Student: The target is an adipocyte-like fatty acid-binding protein from Haliotis.

Target sequence: MAESQSNADIIKEIRTKFVGKWKMVESNNFEAFLKEMDAPFLARKMVSTMKPDCEISIIDDQVRIYMSAMVKSQEFLFRFGETFDQDMPHGKAKLHPTFVDGKIVFDVDPVDSKHKKHKMIREIKDGKLILTLEAGNTVATRIFERA

Starting minibinder: MSRRLRARLRALRARFIEVLRRGGDGSREELFRIFREFEDLFEENGDDEEILEFARRFLPEMAERFRKRGKLDLFFDLIQLLR

A model of the two together, with the target as the first chain:
């Protein structure tokens, strides 16, 4: 039915449902996801204890997703349908952002073929922002409430 | 956890503390070697509850020691360089 949305409709939905500041309140299976992504033991243990904040905003016609914890941060700045380059913790990657069924979907394709692909999916459900991380047969979720 | 492994972990911790305190040329490379040794021991013994408890206590200590010297970015960089 909603086979495609106009870019204006997508931006309106992002502004209405996603934009704002979000605080992590729950994390499930994240360490298993990190292990599936071949993260070292020390990295898995350190990162699993972090509770990053997430800020989603619109800058001109781009969506900005800003994740921050302690002294580390990650910024995604993008237009849906346009692949962009990103420095990820495990190396450089190409991210393909789409908006599907009310969800912000990143297909993450590492530049180095030795590294594993994964998918990041963000959606609003029951007033919470849910980040789903998929790699291989592993699924992790991180749940945020409005700050 | 064996007595031999416990002694190795204690020795590595002592060396980490000394190298970080001393600083200077070559300390980054020595710290990376120490991190690699910790990583190898932890991966090799990852099912051992005593190893998990040691890591749980030691990681915050490591981070705090780097933070007090204004080097917390180096701490995270060294962890990200492990493979």
């Amino acid at each position: 039915m909603a086979e495609s949305q106009s870019n204006a409709d997508i931006i309106k939905e992002i502004r209405t449902k996603f934009v704002g500041k979000w605080k992590m309140v729950e994390s499930n299976n994240f360490e298993a996801f990190l292990k599936e992504m071949d993260a070292p033991f020390l990295a898995r243990k350190m990162v699993s204890t972090m509770k990053p904040d997430c800020e989603i905003s619109i800058i001109d016609d781009q969506v900005r997703i800003y994740m921050s914890a302690m002294v580390k941060s990650q910024e995604f700045l993008f237009r849906f349908g346009e692949t962009f380059d990103q420095d990820m913790p495990h190396g450089k990657a190409k991210l393909h952002p789409t908006f599907v069924d009310g969800k912000i979907v990143f297909d993450v394709d590492p530049v180095d073929s030795k590294h594993k692909k994964h998918k990041m999916i963000r959606e609003i459900k029951d007033g919470k922002l849910i980040l789903t991380l998929e790699a291989g047969n592993t699924v992790a979720t991180r749940i945020f409430e409005r700050a | 956890m064996s007595r031999r492994l416990r002694a190795r972990l204690r020795a590595l911790r002592a060396r980490f503390i000394e190298v970080l305190r001393r600083g200077g040329d070559g300390s980054r490379e020595e710290l990376f070697r120490i991190f690699r040794e910790f990583e190898d021991l932890f991966e090799e013994n990852g099912d051992d509850e005593e190893i998990l408890e040691f890591a749980r206590r030691f990681l915050p200590e490591m981070a705090e020691r780097f933070r007090k010297r204004g080097k917390l970015d180096l701490f995270f960089d060294l962890i990200q360089l492990l493979r």

Tutor: All structures and binding changes here are computed predictions, not laboratory measurements.

Student: What happens on changing the binder's glutamate 43 to aspartate?

Tutor: Predicted binding is weaker. Glu43, in helix 2, packs against target Phe41, hydrogen-bonds to its backbone and forms a salt bridge with target Arg44. Aspartate keeps the charge but only grazes Phe41, probably because it is one carbon shorter.

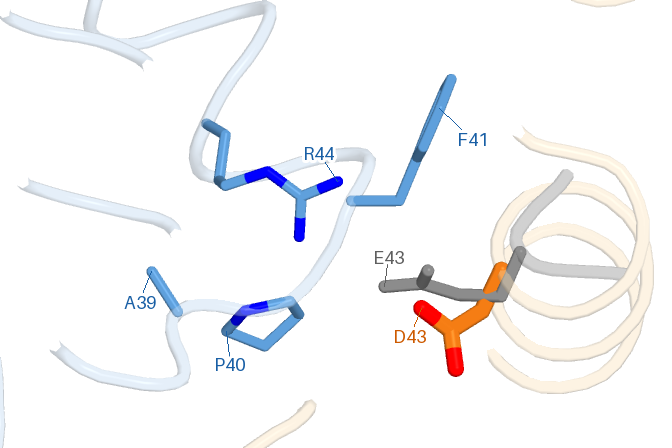
Glutamate 43 (gray) to aspartate (orange), with target Phe41 and Arg44 in blue. Each close-up shows one of several predicted models, with close polar atoms joined by dashes; the discussion ignores those that don't recur across predictions.

Student: And leucine 82 to phenylalanine?

Tutor: This candidate is a poorer predicted binder. Leu82, in the terminal loop, rests on target Pro40 and Leu42. The larger ring instead meets target Lys72 and Pro89, and the binder shifts, gaining some contacts but separating its Phe76 from target Met46.

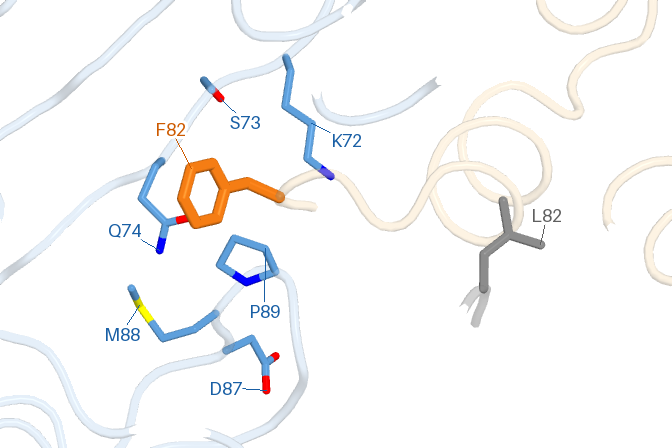
Leucine 82 to phenylalanine near target Lys72 and Pro89, with the old binder overlaid on the new pose.

Student: What about glutamate 43 to phenylalanine?

Tutor: Predicted affinity decreases sharply, and no reliable binding arrangement emerges. A phenyl ring can supply neither glutamate's hydrogen bond nor its salt bridge, which may be why.

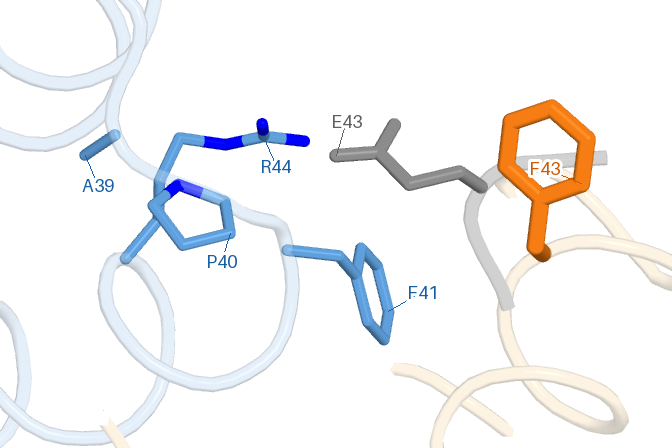
Glutamate 43 to phenylalanine, beside target Phe41 and Arg44.

Student: Suppose we combine glutamate 39 to serine, alanine 55 to serine, alanine 63 to isoleucine and arginine 83 to glutamine?

Tutor: The predicted effect is negative. Ser39 preserves the hydrogen bonds to the backbone of target Phe41 and Leu42, while Ile63 and Gln83 reach target Met46 and Ala43. However, binder Phe42, Leu52 and Leu59 each lose contact with one of that Phe41–Leu42 pair, which may outweigh the gains.

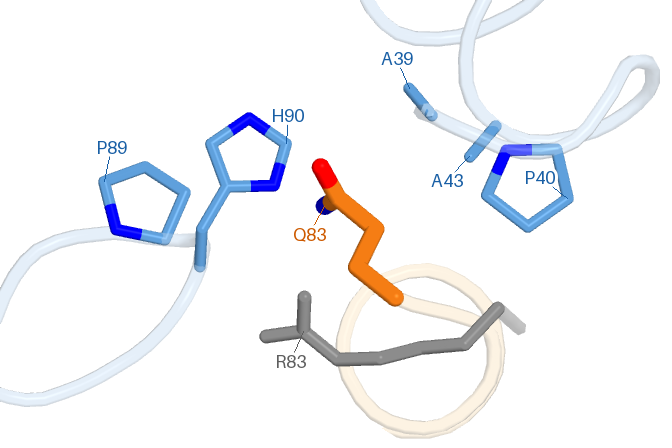
Arginine 83 to glutamine near target Pro40 and Ala43, with the old binder overlaid on the new pose.

Student: How does phenylalanine 42 to leucine fare?

Tutor: It is predicted to be strongly deleterious. The binder's Phe42, in helix 2, lies against target Phe41 and Leu42; with leucine, the binder cannot be placed with confidence. Hydrophobicity alone seems insufficient here.

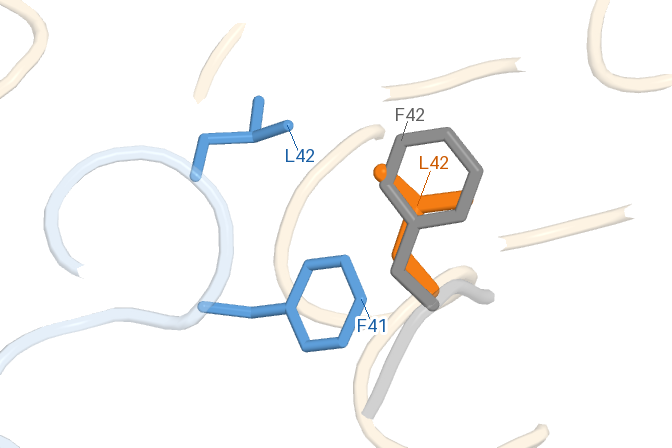
Phenylalanine 42 to leucine, beside target Phe41 and Leu42.

Student: And isoleucine 79 to valine?

Tutor: Predicted affinity decreases. Ile79, in helix 4, touches target Leu42 and Ala43. The smaller valine trades Leu42 for target Met46, and binder Leu82 also lets go of Leu42, suggesting that covering this target side chain matters.

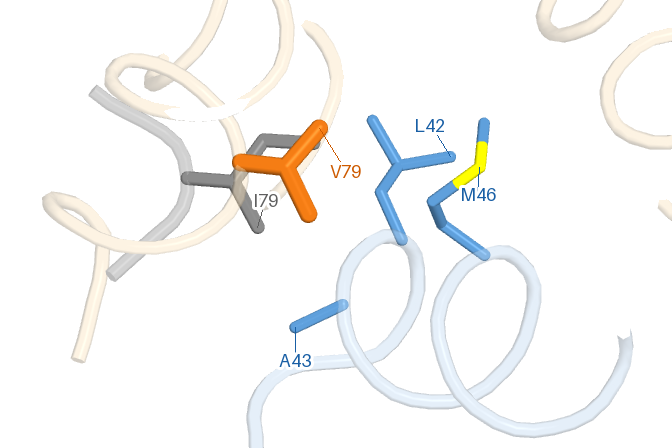
Isoleucine 79 to valine, with target Leu42, Ala43 and Met46.

Student: What of phenylalanine 42 to isoleucine, leucine 52 to alanine, aspartate 77 to glycine and arginine 83 to proline?

Tutor: Predicted binding is much weaker, with no dependable structure for the complex. The edits shrink two side chains that cover target Phe41 and remove Asp77's salt bridge to target Lys72, but their effects cannot be separated.

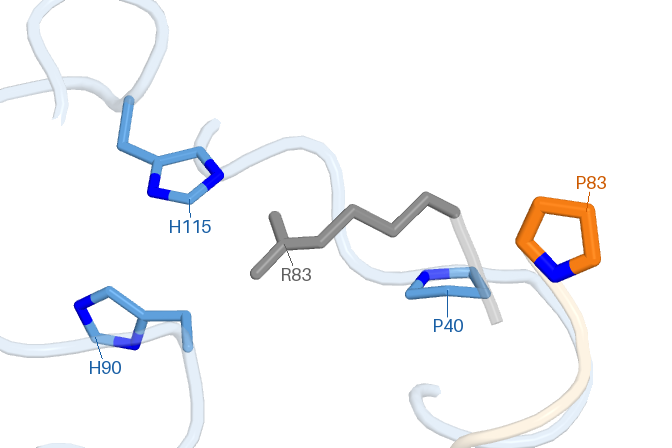
Arginine 83 to proline, near target Pro40 and His90.

Student: How about phenylalanine 16 to alanine, glutamate 39 to aspartate, glycine 46 to aspartate and glutamine 80 to glutamate?

Tutor: This is a better predicted binder, and it becomes the baseline. Asp46, in a loop, and Glu80, in helix 4, replace marginal contacts with salt bridges to target Lys35 and Lys72, respectively. Asp39 keeps both hydrogen bonds to the target backbone, and position 16 has no steady target contact before or after. Charge pairing plausibly helps, though no edit is isolated.

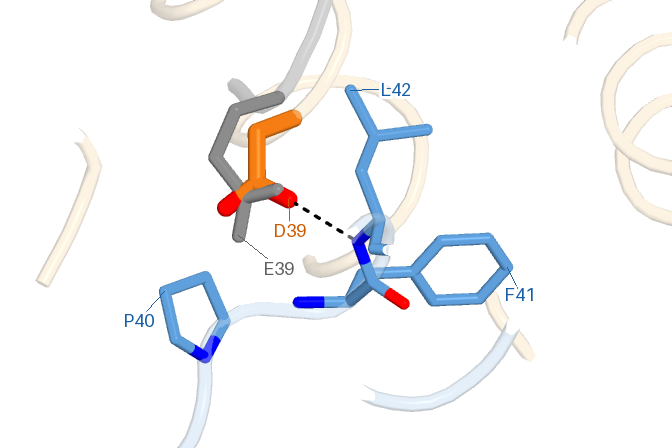
Glutamate 39 to aspartate, with target Pro40, Phe41 and Leu42.

Student: And phenylalanine 42 to leucine, alanine 55 to phenylalanine, aspartate 73 to valine and isoleucine 79 to valine?

Tutor: The predicted effect is strongly negative. All four new side chains find nonpolar partners, yet binder Glu43 loses its hydrogen bond to target Phe41. The edits at 42 and 79 are each unfavorable alone in the starting design, so they may contribute.

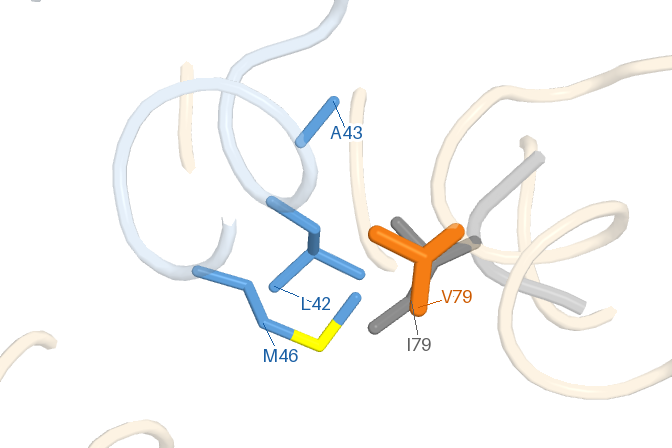
Isoleucine 79 to valine, facing target Leu42, Ala43 and Met46.

Student: What comes of glutamate 43 to valine, aspartate 46 to tyrosine, glutamate 80 to glutamine and arginine 83 to isoleucine?

Tutor: Predicted affinity decreases greatly, and the binder's placement becomes uncertain. The acidic partners of target Arg44, Lys35 and Lys72 vanish together, a likely cost against these positive charges.

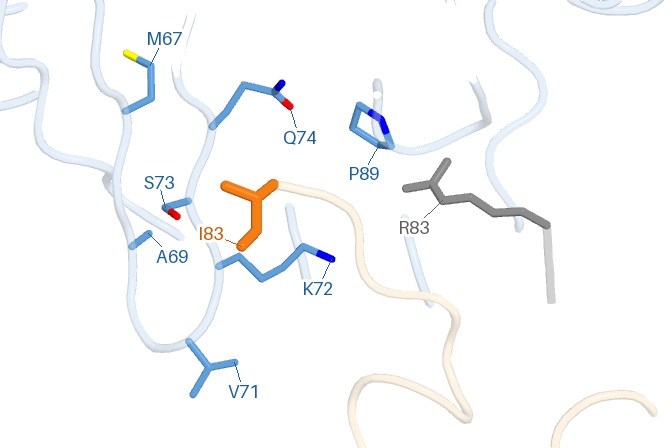
Arginine 83 to isoleucine near target Lys72 and Pro89, with the candidate overlaid on the earlier pose.

Student: And leucine 82 to lysine?

Tutor: Predicted binding is stronger, so this edit joins the baseline. Lysine gives up leucine's packing against target Pro40 and Leu42 for a hydrogen bond to the backbone of target Pro89. Binder Glu43 and Asp46 also gain contact with target Phe41. A flexible hydrogen-bond donor appears to suit this loop position.

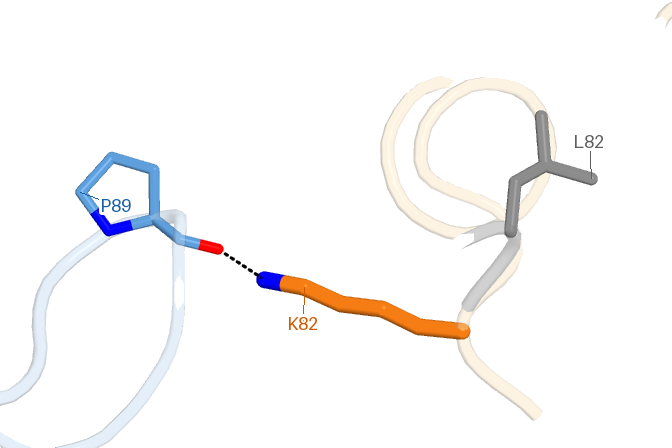
Leucine 82 to lysine near target Pro89, with the old binder overlaid on the new pose.

Student: What does isoleucine 79 to tryptophan do?

Tutor: It gives a far poorer predicted binder. Tryptophan keeps isoleucine's partners and adds target Val47, but binder Glu43 loses its hydrogen bond, and binder Leu72 and Phe76 part from target Met70 and Met50. The bulky ring may disturb the surrounding fit.

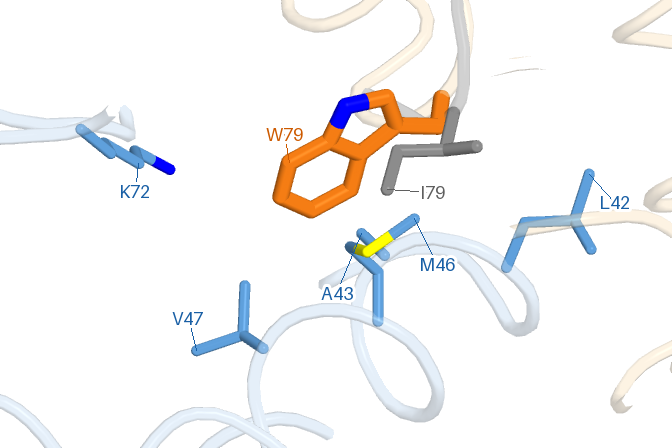
Isoleucine 79 to tryptophan, with target Leu42, Met46 and Val47.

Student: How about aspartate 39 to threonine, glutamate 43 to arginine, aspartate 73 to lysine and leucine 81 to phenylalanine?

Tutor: Together they are predicted to be highly deleterious. Positions 39 and 43 lose their hydrogen bonds to the target backbone, and Lys73 scarcely reaches target Val71, though Phe81 stays on target Pro40. Arg43 also forfeits the salt bridge with target Arg44 and may repel it.

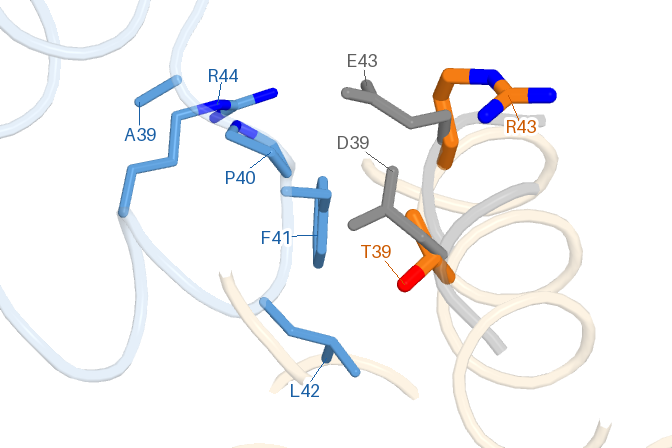
Aspartate 39 to threonine and glutamate 43 to arginine, near target Phe41, Leu42 and Arg44.

Student: And phenylalanine 42 to histidine?

Tutor: That is predicted to be about neutral, and the baseline keeps phenylalanine. Histidine retains target Phe41 but not target Leu42, which binder Phe35 and Phe38 now cover. Its flat ring and this new packing may compensate for binder Asp39 and Glu43 each losing a hydrogen bond.

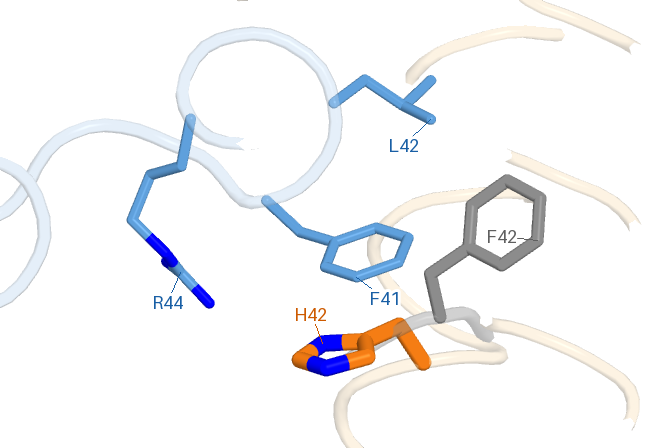
Phenylalanine 42 to histidine, with target Phe41, Leu42 and Arg44.

Student: What about phenylalanine 38 to leucine, phenylalanine 42 to tyrosine, glutamate 43 to leucine and leucine 81 to isoleucine?

Tutor: Predicted binding weakens. Positions 38, 42 and 81 keep similar contacts, whereas Leu43 only brushes target Phe41 and Arg44. Losing glutamate's polar interactions is the likeliest explanation, though it is not tested alone here.

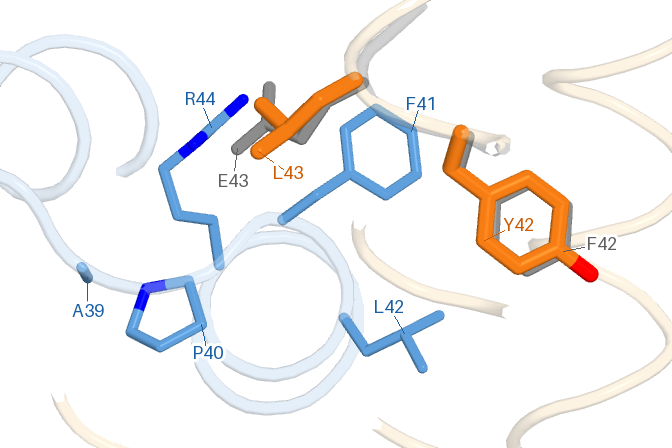
Glutamate 43 to leucine and phenylalanine 42 to tyrosine, near target Phe41, Leu42 and Arg44.

Student: And aspartate 39 to glutamate, aspartate 46 to leucine, leucine 59 to isoleucine and alanine 63 to glutamate?

Tutor: The predicted effect is negative. The helix 3 positions, 59 and 63, keep their contacts, but Leu46 cannot form the salt bridge with target Lys35. Binder Glu39 lacks the hydrogen bond to target Leu42, and binder Glu43 loses its bond to target Phe41. The thinner polar network may be responsible.

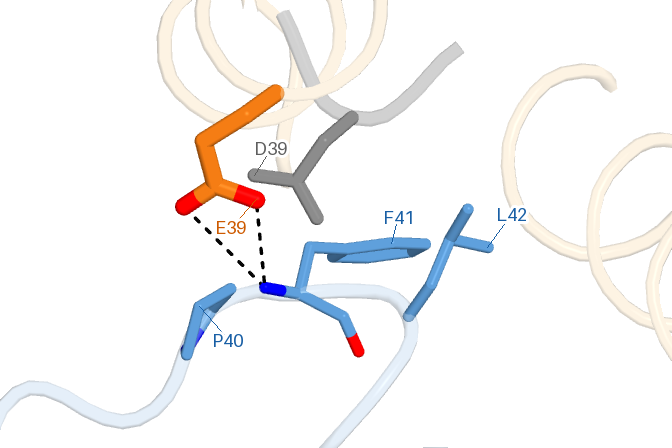
Aspartate 39 to glutamate, beside target Pro40, Phe41 and Leu42.

Student: What follows from phenylalanine 42 to leucine, glutamate 43 to tyrosine, phenylalanine 58 to methionine and phenylalanine 76 to isoleucine?

Tutor: Predicted affinity decreases. Phe76, in helix 4, spans target Met46, Met50, Met70, Val71 and Lys72; isoleucine misses the methionines. Tyr43 leans on target Arg44 without glutamate's polar bonds. New packing on target Leu42, including from Met58, and a salt bridge from binder Asp46 to Arg44 may soften the loss.

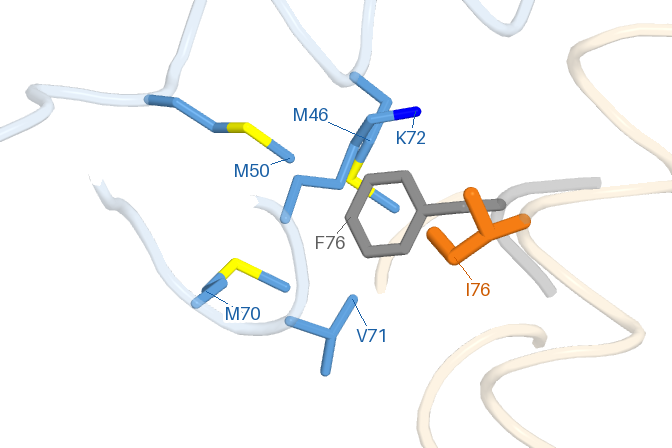
Phenylalanine 76 to isoleucine, with target Met46, Met50, Met70, Val71 and Lys72.

Student: How about phenylalanine 38 to tryptophan, glutamate 43 to leucine, leucine 59 to methionine and alanine 63 to serine?

Tutor: This candidate is a much poorer predicted binder. Leu43 again lacks the hydrogen bond and salt bridge, Met59 loses target Lys45, and positions 38 and 63 remain peripheral. The contacts do not clearly explain why this drop exceeds that of the other Leu43 candidate.

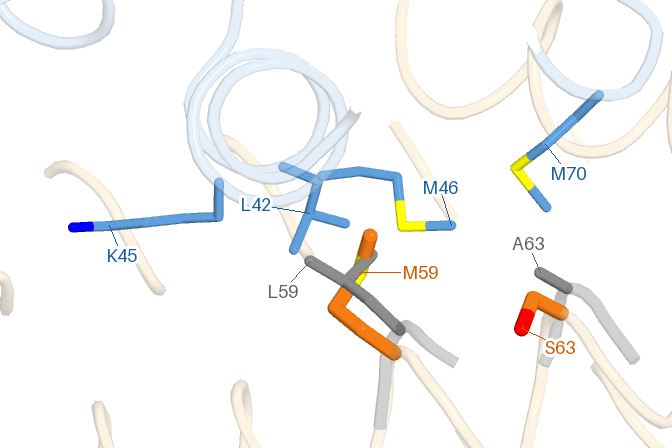
Leucine 59 to methionine and alanine 63 to serine, near target Leu42, Lys45 and Met46.

Student: And leucine 52 to glutamine, aspartate 73 to glutamate, phenylalanine 76 to leucine and glutamate 80 to valine?

Tutor: The combination is predicted to be deleterious. Gln52 adds a hydrogen bond to target Lys45, and position 80 is already marginal in this baseline. But Leu76 retains only target Met46 and Val71, while binder Glu73 and Leu72 lose their packing, suggesting a looser hold by helix 4.

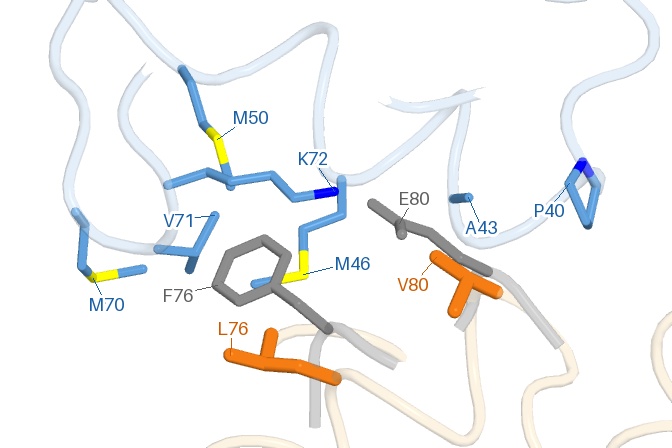
Phenylalanine 76 to leucine and glutamate 80 to valine, near target Pro40, Met46, Met50 and Val71.

Student: Which design comes out best overall?

Tutor: The baseline carrying phenylalanine 16 to alanine, glutamate 39 to aspartate, glycine 46 to aspartate, glutamine 80 to glutamate and leucine 82 to lysine. Its predicted binding is far stronger than the starting design's, and its interface is modelled confidently.

Final sequence: MSRRLRARLRALRARAIEVLRRGGDGSREELFRIFREFDDLFEENDDDEEILEFARRFLPEMAERFRKRGKLDLFFDLIELKR

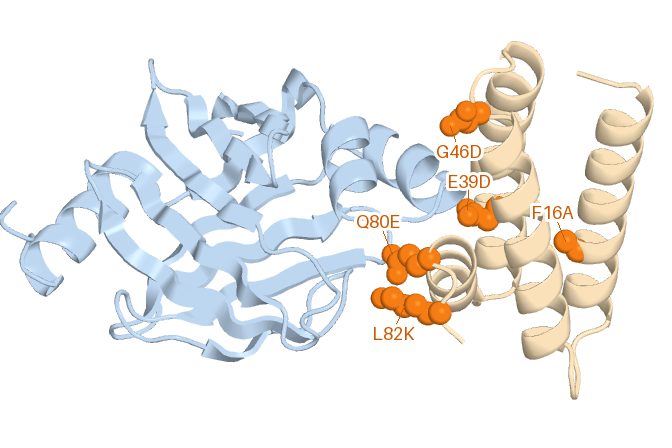
The final complex, with the target pale blue, the binder pale orange and side chains that differ from the start as orange spheres.

Student: So what does this target want from a binder?

Tutor: The predictions favor nonpolar packing bordered by acids. Around target Phe41 and Leu42, they favor a flat ring at binder position 42, either phenylalanine or histidine, alongside binder Leu52 and Leu59. Isoleucine at 79 fares better than smaller valine or larger tryptophan. Phenylalanine at 76 appears to suit the target's methionine patch, although that evidence comes from combined edits.

Among the binder's polar residues, they favor glutamate at 43, long enough to reach both the target backbone and target Arg44, and lysine at 82, bonding to target Pro89. The best design also has Asp39 accepting backbone hydrogen bonds and Asp46 pairing with target Lys35.

They argue against shortening or replacing Glu43, stripping away the acids, putting aliphatic side chains at 42 or 76, and adding aromatic bulk at 79 or 82, where new contacts come at the expense of existing ones.